Side-chain swaps in a three-helix minibinder against an RND transporter

The target is an RND transporter from Pseudomonadota, and the sequence used may be only one domain of it.

Target sequence: MKKLLIAGLLGSCLSLSAHASDEHAGHHGAVQTEASMSQGEVRKVDMASGKVTLRHGPIANLGMPPMTMVFTAKDKSQLEGLAVGDKVQFAADKEGSQYVVTELKAAD

Starting binder sequence: SAEEMFLELQDYILELYRKDPEKFEEVKEPFEQMAEAFSDLSEEEKREAVRLMLAYVKRKAASN

Predicted starting complex, target first:
């Protein structure tokens, strides 16, 4: 039950000089972790503009917490057949100033 | 355009999370409600909604 909280707001003291093994305590299965898929629920689909609103869990590569955001689908066909309430897995990235869904699959 | 303004708002919200998670939590739900309704708004309504939300979020970010 113990746990440790961050302390030390004195600037960053987390930079190790070359040692890559600072623990994250994560578990890695057979992963494609660099752009790991995120999970979300469809809240709105706008086929005309190619946008999807997702209530999503964490998106690690973008530093996003769980929240609801509007994404632009890289390919509008990815949005075909989606309905509000559908659970999905998706990959997201930032392209310029836009938040883009590059891959999206039903998680059913 | 309303789309560019909305993208700027999303960036601001995420930056607020990084700087002050407690204030992010205060504005998260209002922002999410607007985001869900956004595509249903006219262009003028979209611009006004983003203006109002950004002003609200900036006011919260500046308060203690």
């Amino acid at each position: 039950m113990k746990k440790l909280l961050i302390a030390g707001l004195l600037g960053s003291c987390l930079s190790l000089s070359a040692h890559a093994s600072d623990e994250h305590a994560g578990h890695h299965g057979a992963v494609q972790t660099e752009a790991s898929m995120s999970q979300g629920e469809v809240r709105k689909v706008d086929m005309a503009s190619g946008k999807v609103t997702l209530r999503h869990g964490p998106i690690a590569n973008l530093g996003m917490p769980p929240m609801t955001m509007v994404f632009t689908a890289k390919d509008k066909s990815q949005l075909e057949g989606l309905a509000v309430g559908d659970k999905v897995q998706f990959a997201a990235d930032k392209e310029g100033s836009q938040y883009v869904v590059t891959e999206l699959k039903a998680a059913d | 355009s309303a789309e560019e303004m909305f993208l700027e708002l999303q960036d601001y919200i995420l930056e607020l999370y990084r700087k002050d998670p407690e204030k992010f939590e205060e504005v998260k739900e209002p922002f999410e409600q607007m985001a869900e309704a956004f595509s249903d708004l006219s262009e003028e309504e979209k611009r006004e909604a983003v203006r109002l939300m950004l002003a609200y979020v900036k006011r919260k970010a500046a308060s203690n």

Every structure and every effect on binding described here is computed; none has been measured.

The starting design serves as the first reference, and the first variant changes it by Y17F + K28H + E32Q. Tyr17, on helix 1 of the binder, lies against the target's Pro65. On helix 2, Lys28 hydrogen-bonds to the backbone of target Pro66 and covers Met67, while Glu32 touches Met67 and Thr68 and hydrogen-bonds to the backbone of Thr68. Predicted binding is much weaker, so the reference stands. Phe17 still meets Pro65 and His28 keeps its hydrogen bond, but His28 no longer covers Met67 and Gln32 only grazes Thr68. The thinner contact around these two target residues may contribute.

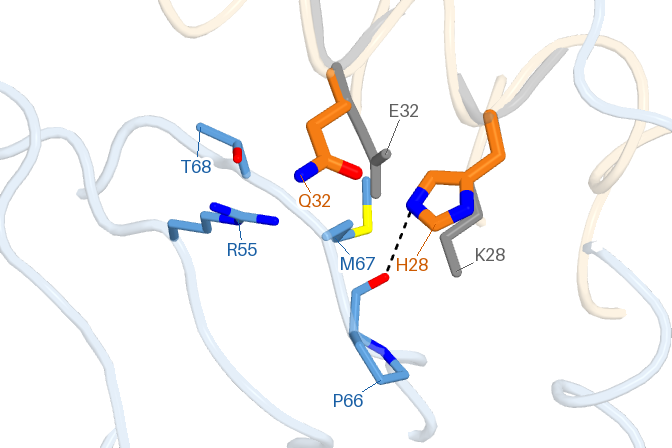
Close-up of K28H + E32Q with the old binder laid onto the new pose, near target Arg55, Pro66, Met67 and Thr68; old side chains are gray, new ones orange and target residues blue. In every panel, a dashed line is a polar contact in that particular model; some don't hold up in repeat predictions, and the text doesn't count them.

A2V + M53F changes one residue near the start of helix 1 and one on helix 3. Neither Ala2 nor Met53 of the binder has a lasting contact with the target. The variant is predicted to bind more weakly than the reference, which is kept. Val2 and Phe53 do not reach the target either, so the contacts leave this result unexplained.

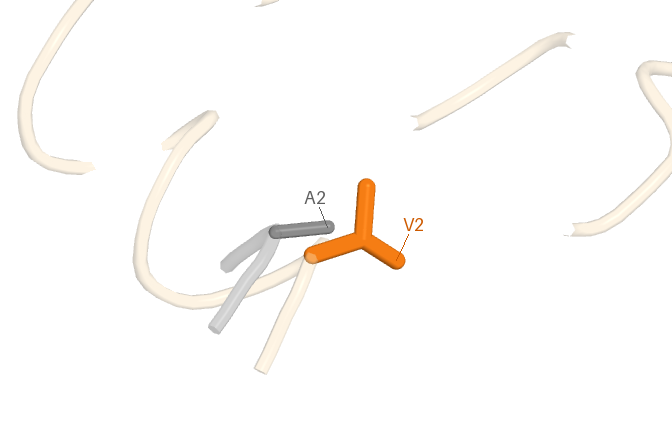
Close-up of A2V, where no target residue is close enough to be drawn.

In I13M + E36D, the first swap is on helix 1, where Ile13 just brushes target Met67. The second is on helix 2, where Glu36 lies along target Arg43 and forms a salt bridge with it. Predicted binding is weaker, and neither swap is carried forward. Met13 makes the same slight contact as before. Asp36 keeps the salt bridge but loses the broader contact with Arg43, perhaps because its side chain is shorter, though so small a change is thin evidence.

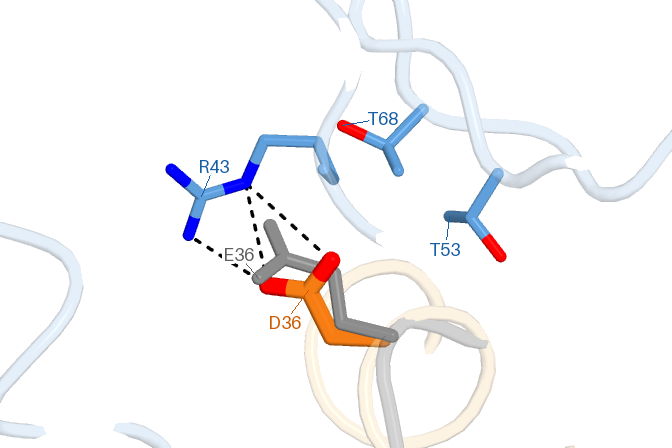
Close-up of E36D with the old binder laid onto the new pose, near target Arg43, Thr53 and Thr68.

The variant D11L + F31I alters both helices that face the target. Asp11, on helix 1, forms a salt bridge with target Lys94 and a hydrogen bond with Tyr99; Phe31, on helix 2, covers target Met67. With both swaps in place, predicted binding is much weaker and the reference is unchanged. Leu11 touches Tyr99 but has no charge to pair with Lys94, a likely part of the loss. Ile31 only skims Met67, so the two effects cannot be separated.

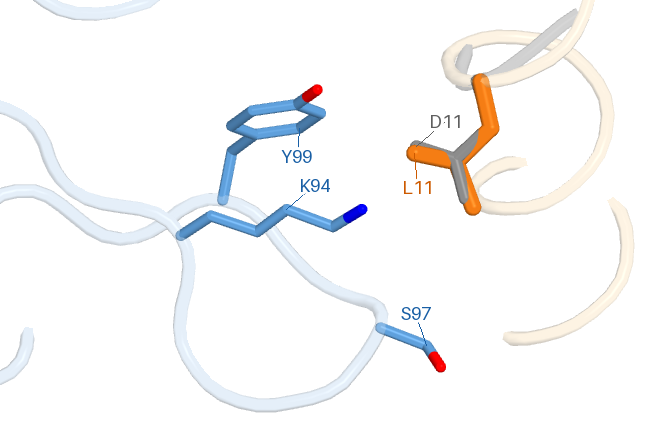
Close-up of D11L with the old binder laid onto the new pose, near target Lys94, Ser97 and Tyr99.

L14M + F24N + K28M concerns three residues around the target's methionine-rich loop. Leu14 on helix 1 touches target Met64 and Tyr99, Phe24 on helix 2 covers Pro65 and Met67, and Lys28 covers Met67 while hydrogen-bonding to the backbone of Pro66. The outcome is weaker predicted binding, and the reference stays. Met14 adds contact with Met67, and Met28 still covers that residue but has lost the hydrogen bond. Asn24 makes no lasting contact. Elsewhere, binder Glu15 gains a salt bridge with target Lys94, while Asp11 loses its hydrogen bond to Tyr99. Replacing the aromatic Phe24 with a small polar residue plausibly costs nonpolar contact that these gains do not repay.

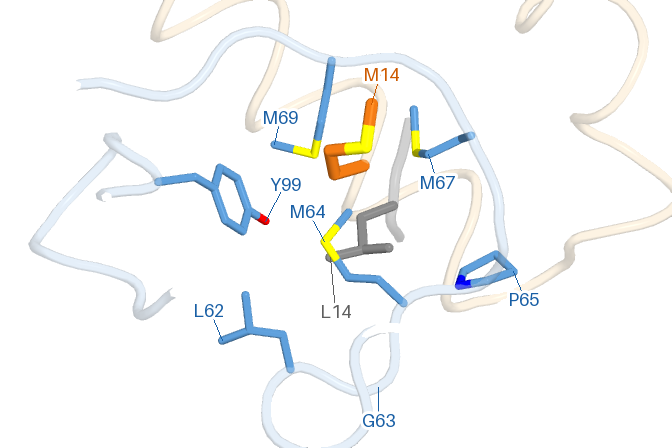
Close-up of L14M, near target Leu62, Gly63, Met64, Pro65, Met67, Met69 and Tyr99.

K28A + A49G pairs the same helix 2 lysine, with its contacts to target Pro66 and Met67, with Ala49 on helix 3, which does not touch the target. Much weaker binding is predicted, and both swaps are dropped. Ala28 is too short to replace the lost contacts, and Gly49 adds none. Binder Glu32 also loses its contact with Met67 and exchanges its hydrogen bond to the backbone of Thr68 for one to that residue's side chain. The loss of the long Lys28 side chain is a reasonable suspect, but A49G may matter too.

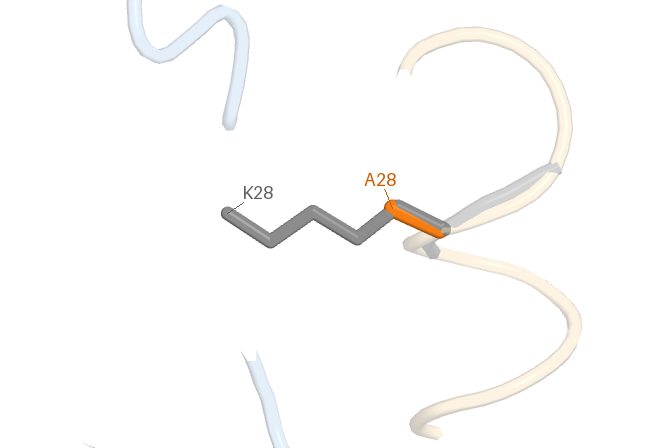
Close-up of K28A with the old binder laid onto the new pose, where no target residue is close enough to be drawn.

S39L + N64Q makes one swap on helix 2 and one at the binder's C-terminal end. Ser39 touches target Asp46; Asn64 has no lasting target contact. Predicted binding is stronger, and this variant becomes the reference, with both swaps carried forward. Leu39 now lies against target Lys44, Lys51 and Val70, while Gln64 still touches nothing. The larger, nonpolar Leu39 probably suits Val70 and the carbon chains of the two lysines, although the pair was not tested apart.

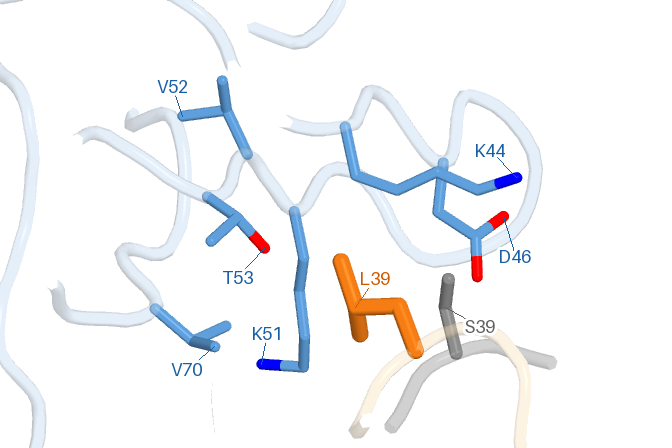
Close-up of S39L, near target Lys44, Asp46, Lys51, Val52, Thr53 and Val70.

L7H + L14Y + F31N puts more polar side chains at three contact positions. On helix 1, Leu7 touches target Ser97 and Gln98, and Leu14 touches Met64 and Tyr99; on helix 2, Phe31 covers Met67. Against the new reference, predicted binding is much weaker, and the swaps are rejected. The binder shifts on the target. His7 and Tyr14 form hydrogen bonds to the backbones of Val70 and Gly63, but Asn31 barely meets Met67, and both Arg18 and Lys28 lose hydrogen bonds to the target's backbone. The new polar contacts seem not to make up for what the shift gives away.

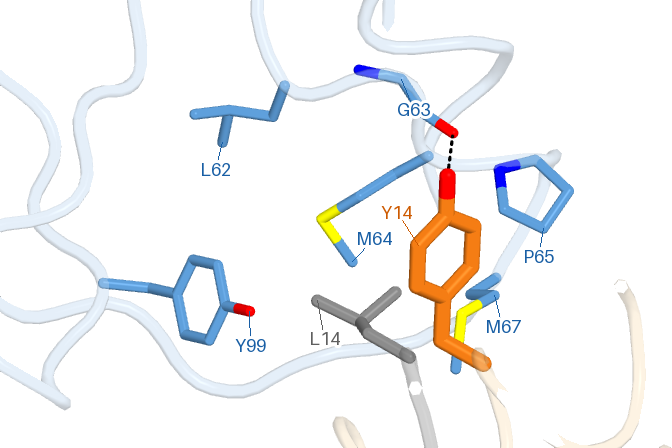
Close-up of L14Y, near target Leu62, Gly63, Met64, Pro65, Met67 and Tyr99.

F31I + L39S changes two helix 2 residues: Phe31, which covers target Met67, and Leu39, which lies against Lys44, Lys51 and Val70. The result is much weaker predicted binding, so the reference holds. Ile31 has only slight contact with Met67, and Ser39 only slight contact with Lys44 and Asp46. Arg18 also loses its hydrogen bond to the backbone of target Leu62. Both swaps reduce nonpolar contact, which may explain the loss without showing which matters more.

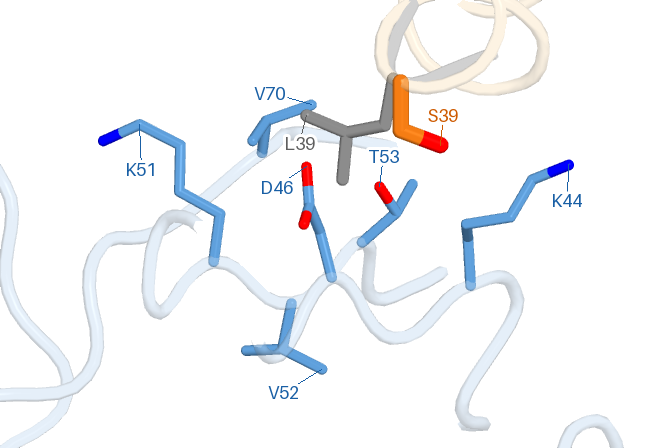
Close-up of L39S, near target Lys44, Asp46, Lys51, Val52, Thr53 and Val70.

L7I + A35R joins a modest change on helix 1 to a large one on helix 2. Leu7 touches target Ser97 and Gln98, and the small Ala35 sits against Thr68. Predicted binding is much weaker, and neither swap is kept. The modelled placement of this variant is too uncertain for its new contacts to be read. The bulk and charge of Arg35 may be hard to fit beside Thr68, but that remains a guess.

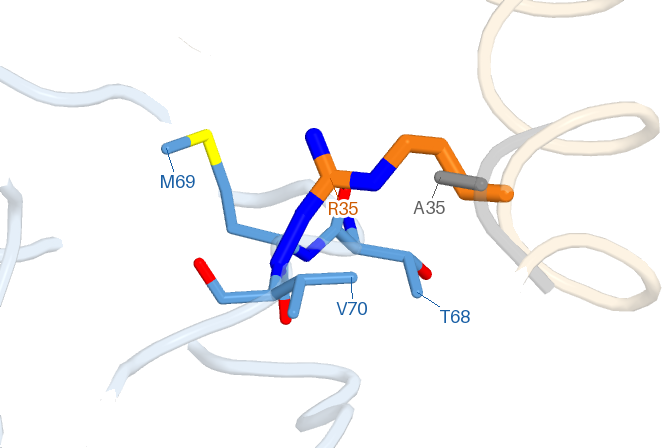
Close-up of A35R, near target Thr68, Met69 and Val70.

F24M + L39S again places serine at position 39, this time with a change to Phe24, which covers target Pro65 and Met67. Leu39 starts from its contacts with Lys44, Lys51 and Val70. The variant is predicted to bind much more weakly, and the reference remains. Met24 has no lasting contact, and Ser39 only grazes Lys44 and Asp46. Leu14 gains contact with Met67 and Met69, while Leu7 loses Ser97. Lost nonpolar cover at both swapped positions is the simplest reading.

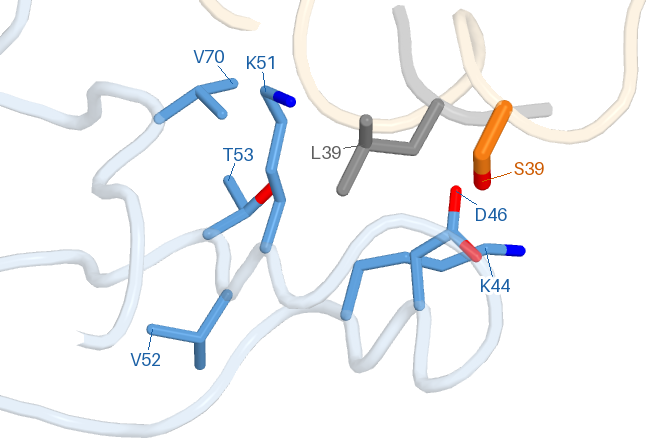
Close-up of L39S in the variant with F24M, near target Lys44, Asp46, Lys51, Val52, Thr53 and Val70.

L14I + E32D + L41M affects both helices and the loop after helix 2. Leu14 touches target Met64 and Tyr99; Glu32 touches Met67 and Thr68 and hydrogen-bonds to the backbone of Thr68; Leu41 does not reach the target. Predicted binding is stronger, and all three swaps enter the reference. Ile14 keeps its contacts and adds Met69, Asp32 preserves everything Glu32 did, and Met41 remains out of reach. Lys28 loses its contacts with Pro66 and Met67, so the gain comes despite a local loss. The added nonpolar contact from Ile14 may help, but no single swap can be credited.

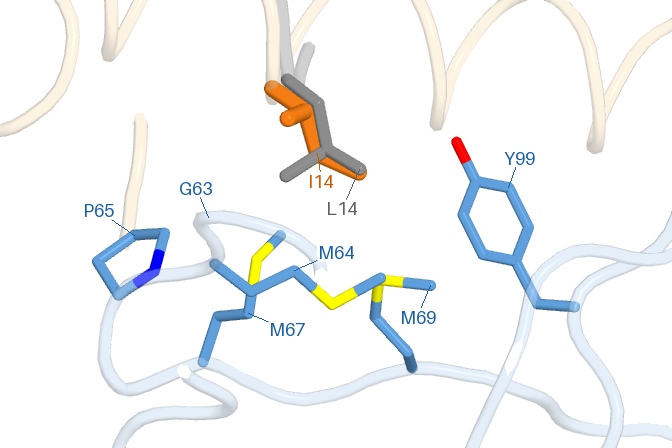
Close-up of L14I, near target Gly63, Met64, Pro65, Met67, Met69 and Tyr99.

E3G + F6M lies near the start of helix 1. Glu3 has only a glancing contact with target Lys51, and Phe6 covers Val70. This variant has stronger predicted binding and becomes the reference, with both swaps retained. Gly3 still grazes Lys51 and Met6 still covers Val70, while Leu7 loses contact with Tyr99. Methionine is nonpolar, which suits Val70, but the contacts do not explain the improvement.

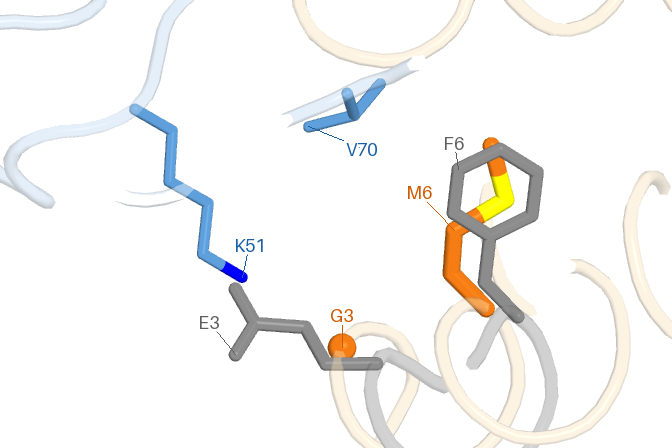
Close-up of E3G + F6M, near target Lys51 and Val70.

D11A + Y17N returns to two helix 1 positions. Asp11 holds target Lys94 by a salt bridge and both touches and hydrogen-bonds to Tyr99; Tyr17 lies against Pro65. Predicted binding drops to much weaker, and the reference is retained. Ala11 reaches none of these target residues, whereas Asn17 still meets Pro65. Loss of the charged Asp11 side chain is the clearer change, though Y17N may contribute.

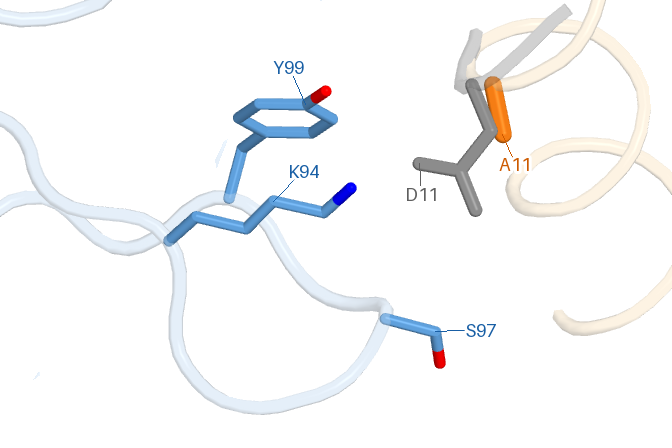
Close-up of D11A, near target Lys94, Ser97 and Tyr99.

E4M + L7N + E36D combines two helix 1 swaps with one on helix 2. Glu4 has no lasting target contact, Leu7 touches Ser97 and Gln98, and Glu36 both touches and forms a salt bridge with Arg43. Predicted binding is about the same, and the reference is left as it was. Met4 remains clear of the target. Asn7 loses Gln98 but hydrogen-bonds to the backbone of Ser97, and Asp36 keeps both contacts with Arg43. The polar bond at position 7 may offset the lost contact there.

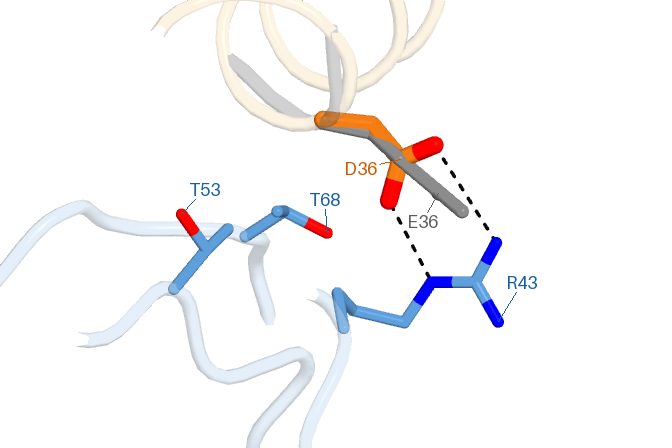
Close-up of E36D in the variant with E4M and L7N, near target Arg43, Thr53 and Thr68.

K46R + R47E is confined to helix 3, where neither Lys46 nor Arg47 touches the target. Predicted binding is essentially unchanged, and the swaps are not adopted. Arg46 and Glu47 also make no contact, which fits the flat result even though R47E reverses a charge.

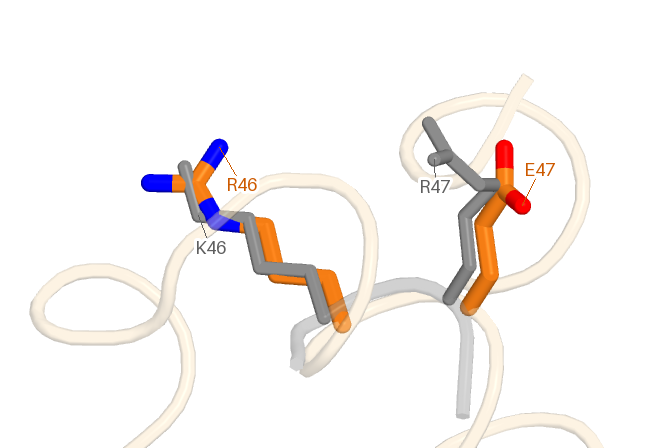
Close-up of K46R + R47E, where no target residue is close enough to be drawn.

F31S + D32E changes neighbors on helix 2. Phe31 covers target Met67; Asp32 touches Met67 and Thr68 and hydrogen-bonds to the backbone of Thr68. Weaker binding is predicted, and the reference stays. Ser31 has no lasting contact, while Glu32 retains those of Asp32 and Lys28 regains a hydrogen bond to the backbone of Pro66. The small, polar Ser31 probably leaves Met67 less well covered.

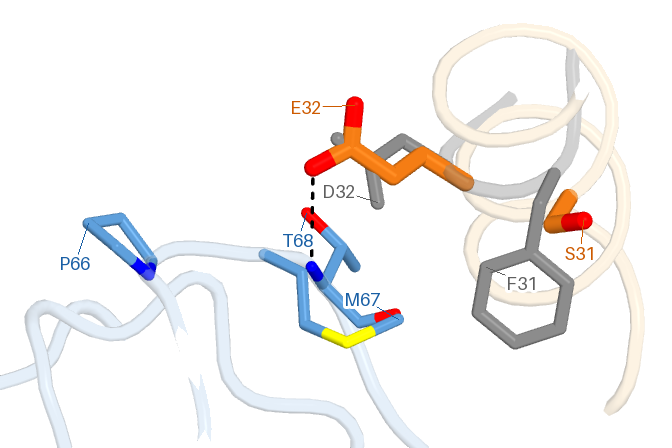
Close-up of F31S + D32E, near target Pro66, Met67 and Thr68.

Y17H + F24Y alters two aromatic residues, Tyr17 on helix 1 and Phe24 on helix 2, both resting on target Pro65. Predicted binding is much weaker, and neither swap is accepted. His17 and Tyr24 still meet Pro65, and Tyr24 even adds a hydrogen bond to the backbone of Pro66. Ile14 loses contact with Met69, but this seems too little to explain so large a fall.

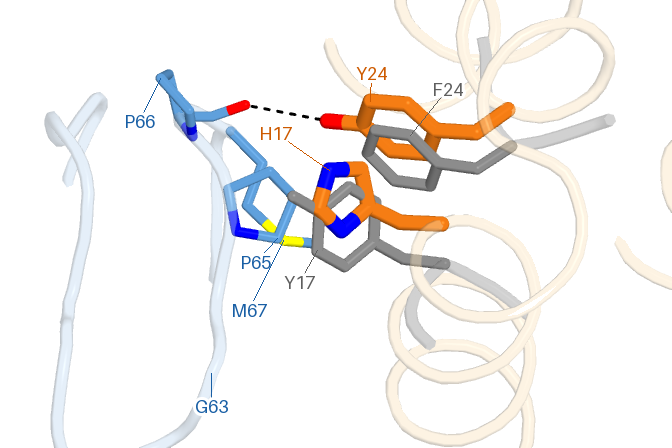
Close-up of Y17H + F24Y, near target Gly63, Pro65, Pro66 and Met67.

The overall best is therefore the variant that introduced E3G + F6M, which also carries S39L, N64Q, L14I, E32D and L41M. Its predicted binding is much stronger than that of the starting design.

Final binder sequence: SAGEMMLELQDYIIELYRKDPEKFEEVKEPFDQMAEAFLDMSEEEKREAVRLMLAYVKRKAASQ

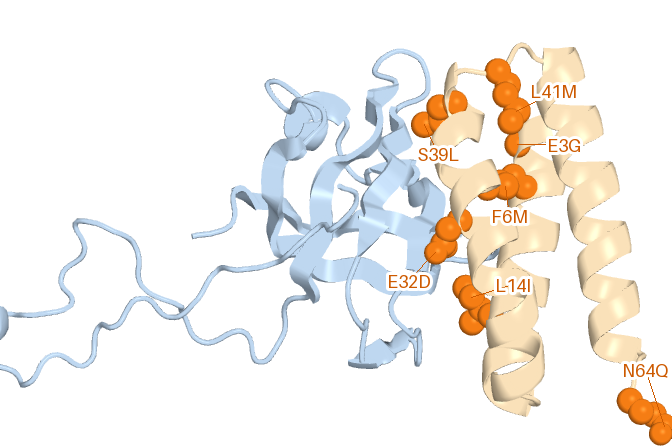
The whole final complex, with the target pale blue, the binder pale orange and the side chains that differ from the start shown as orange spheres.

The predictions favor a binder that places nonpolar side chains over the target's Met64, Pro65, Met67, Met69 and Val70, and sets charged ones against its lysines and arginine. At position 31, phenylalanine covers Met67; isoleucine, asparagine and serine all appear in weaker variants. Phenylalanine is also favored at 24, where even tyrosine, which keeps the Pro65 contact, belongs to a losing pair. Position 14 suits isoleucine, position 6 accepts methionine, and position 39 favors leucine over serine, although each of these lessons comes from combined swaps.

Among the polar positions, Asp11 looks most valuable: it pairs with Lys94 and meets Tyr99, and both uncharged replacements occur in much weaker variants. An acid at 32 can bond to the backbone of Thr68, with aspartate part of the best design. An acid at 36 pairs with Arg43, and the evidence between glutamate and aspartate is mixed. Asp40 forms a salt bridge with Lys44 in the final model but was never varied. Lysine is the safest choice at 28, since histidine, methionine and alanine all accompany losses, yet its contacts can weaken in a variant that improves overall.

The predictions advise against small or polar side chains over Met67, loss of the charge at 11, and, more tentatively, a bulky charged residue at 35 beside Thr68. Tyr17 is best kept, though its contacts do not show why. Position 7 is less clear: leucine is retained, but asparagine appears in a variant that is predicted to do equally well. Residues far from the target are not automatically free to change, as A2V + M53F shows, while K46R + R47E appears neutral.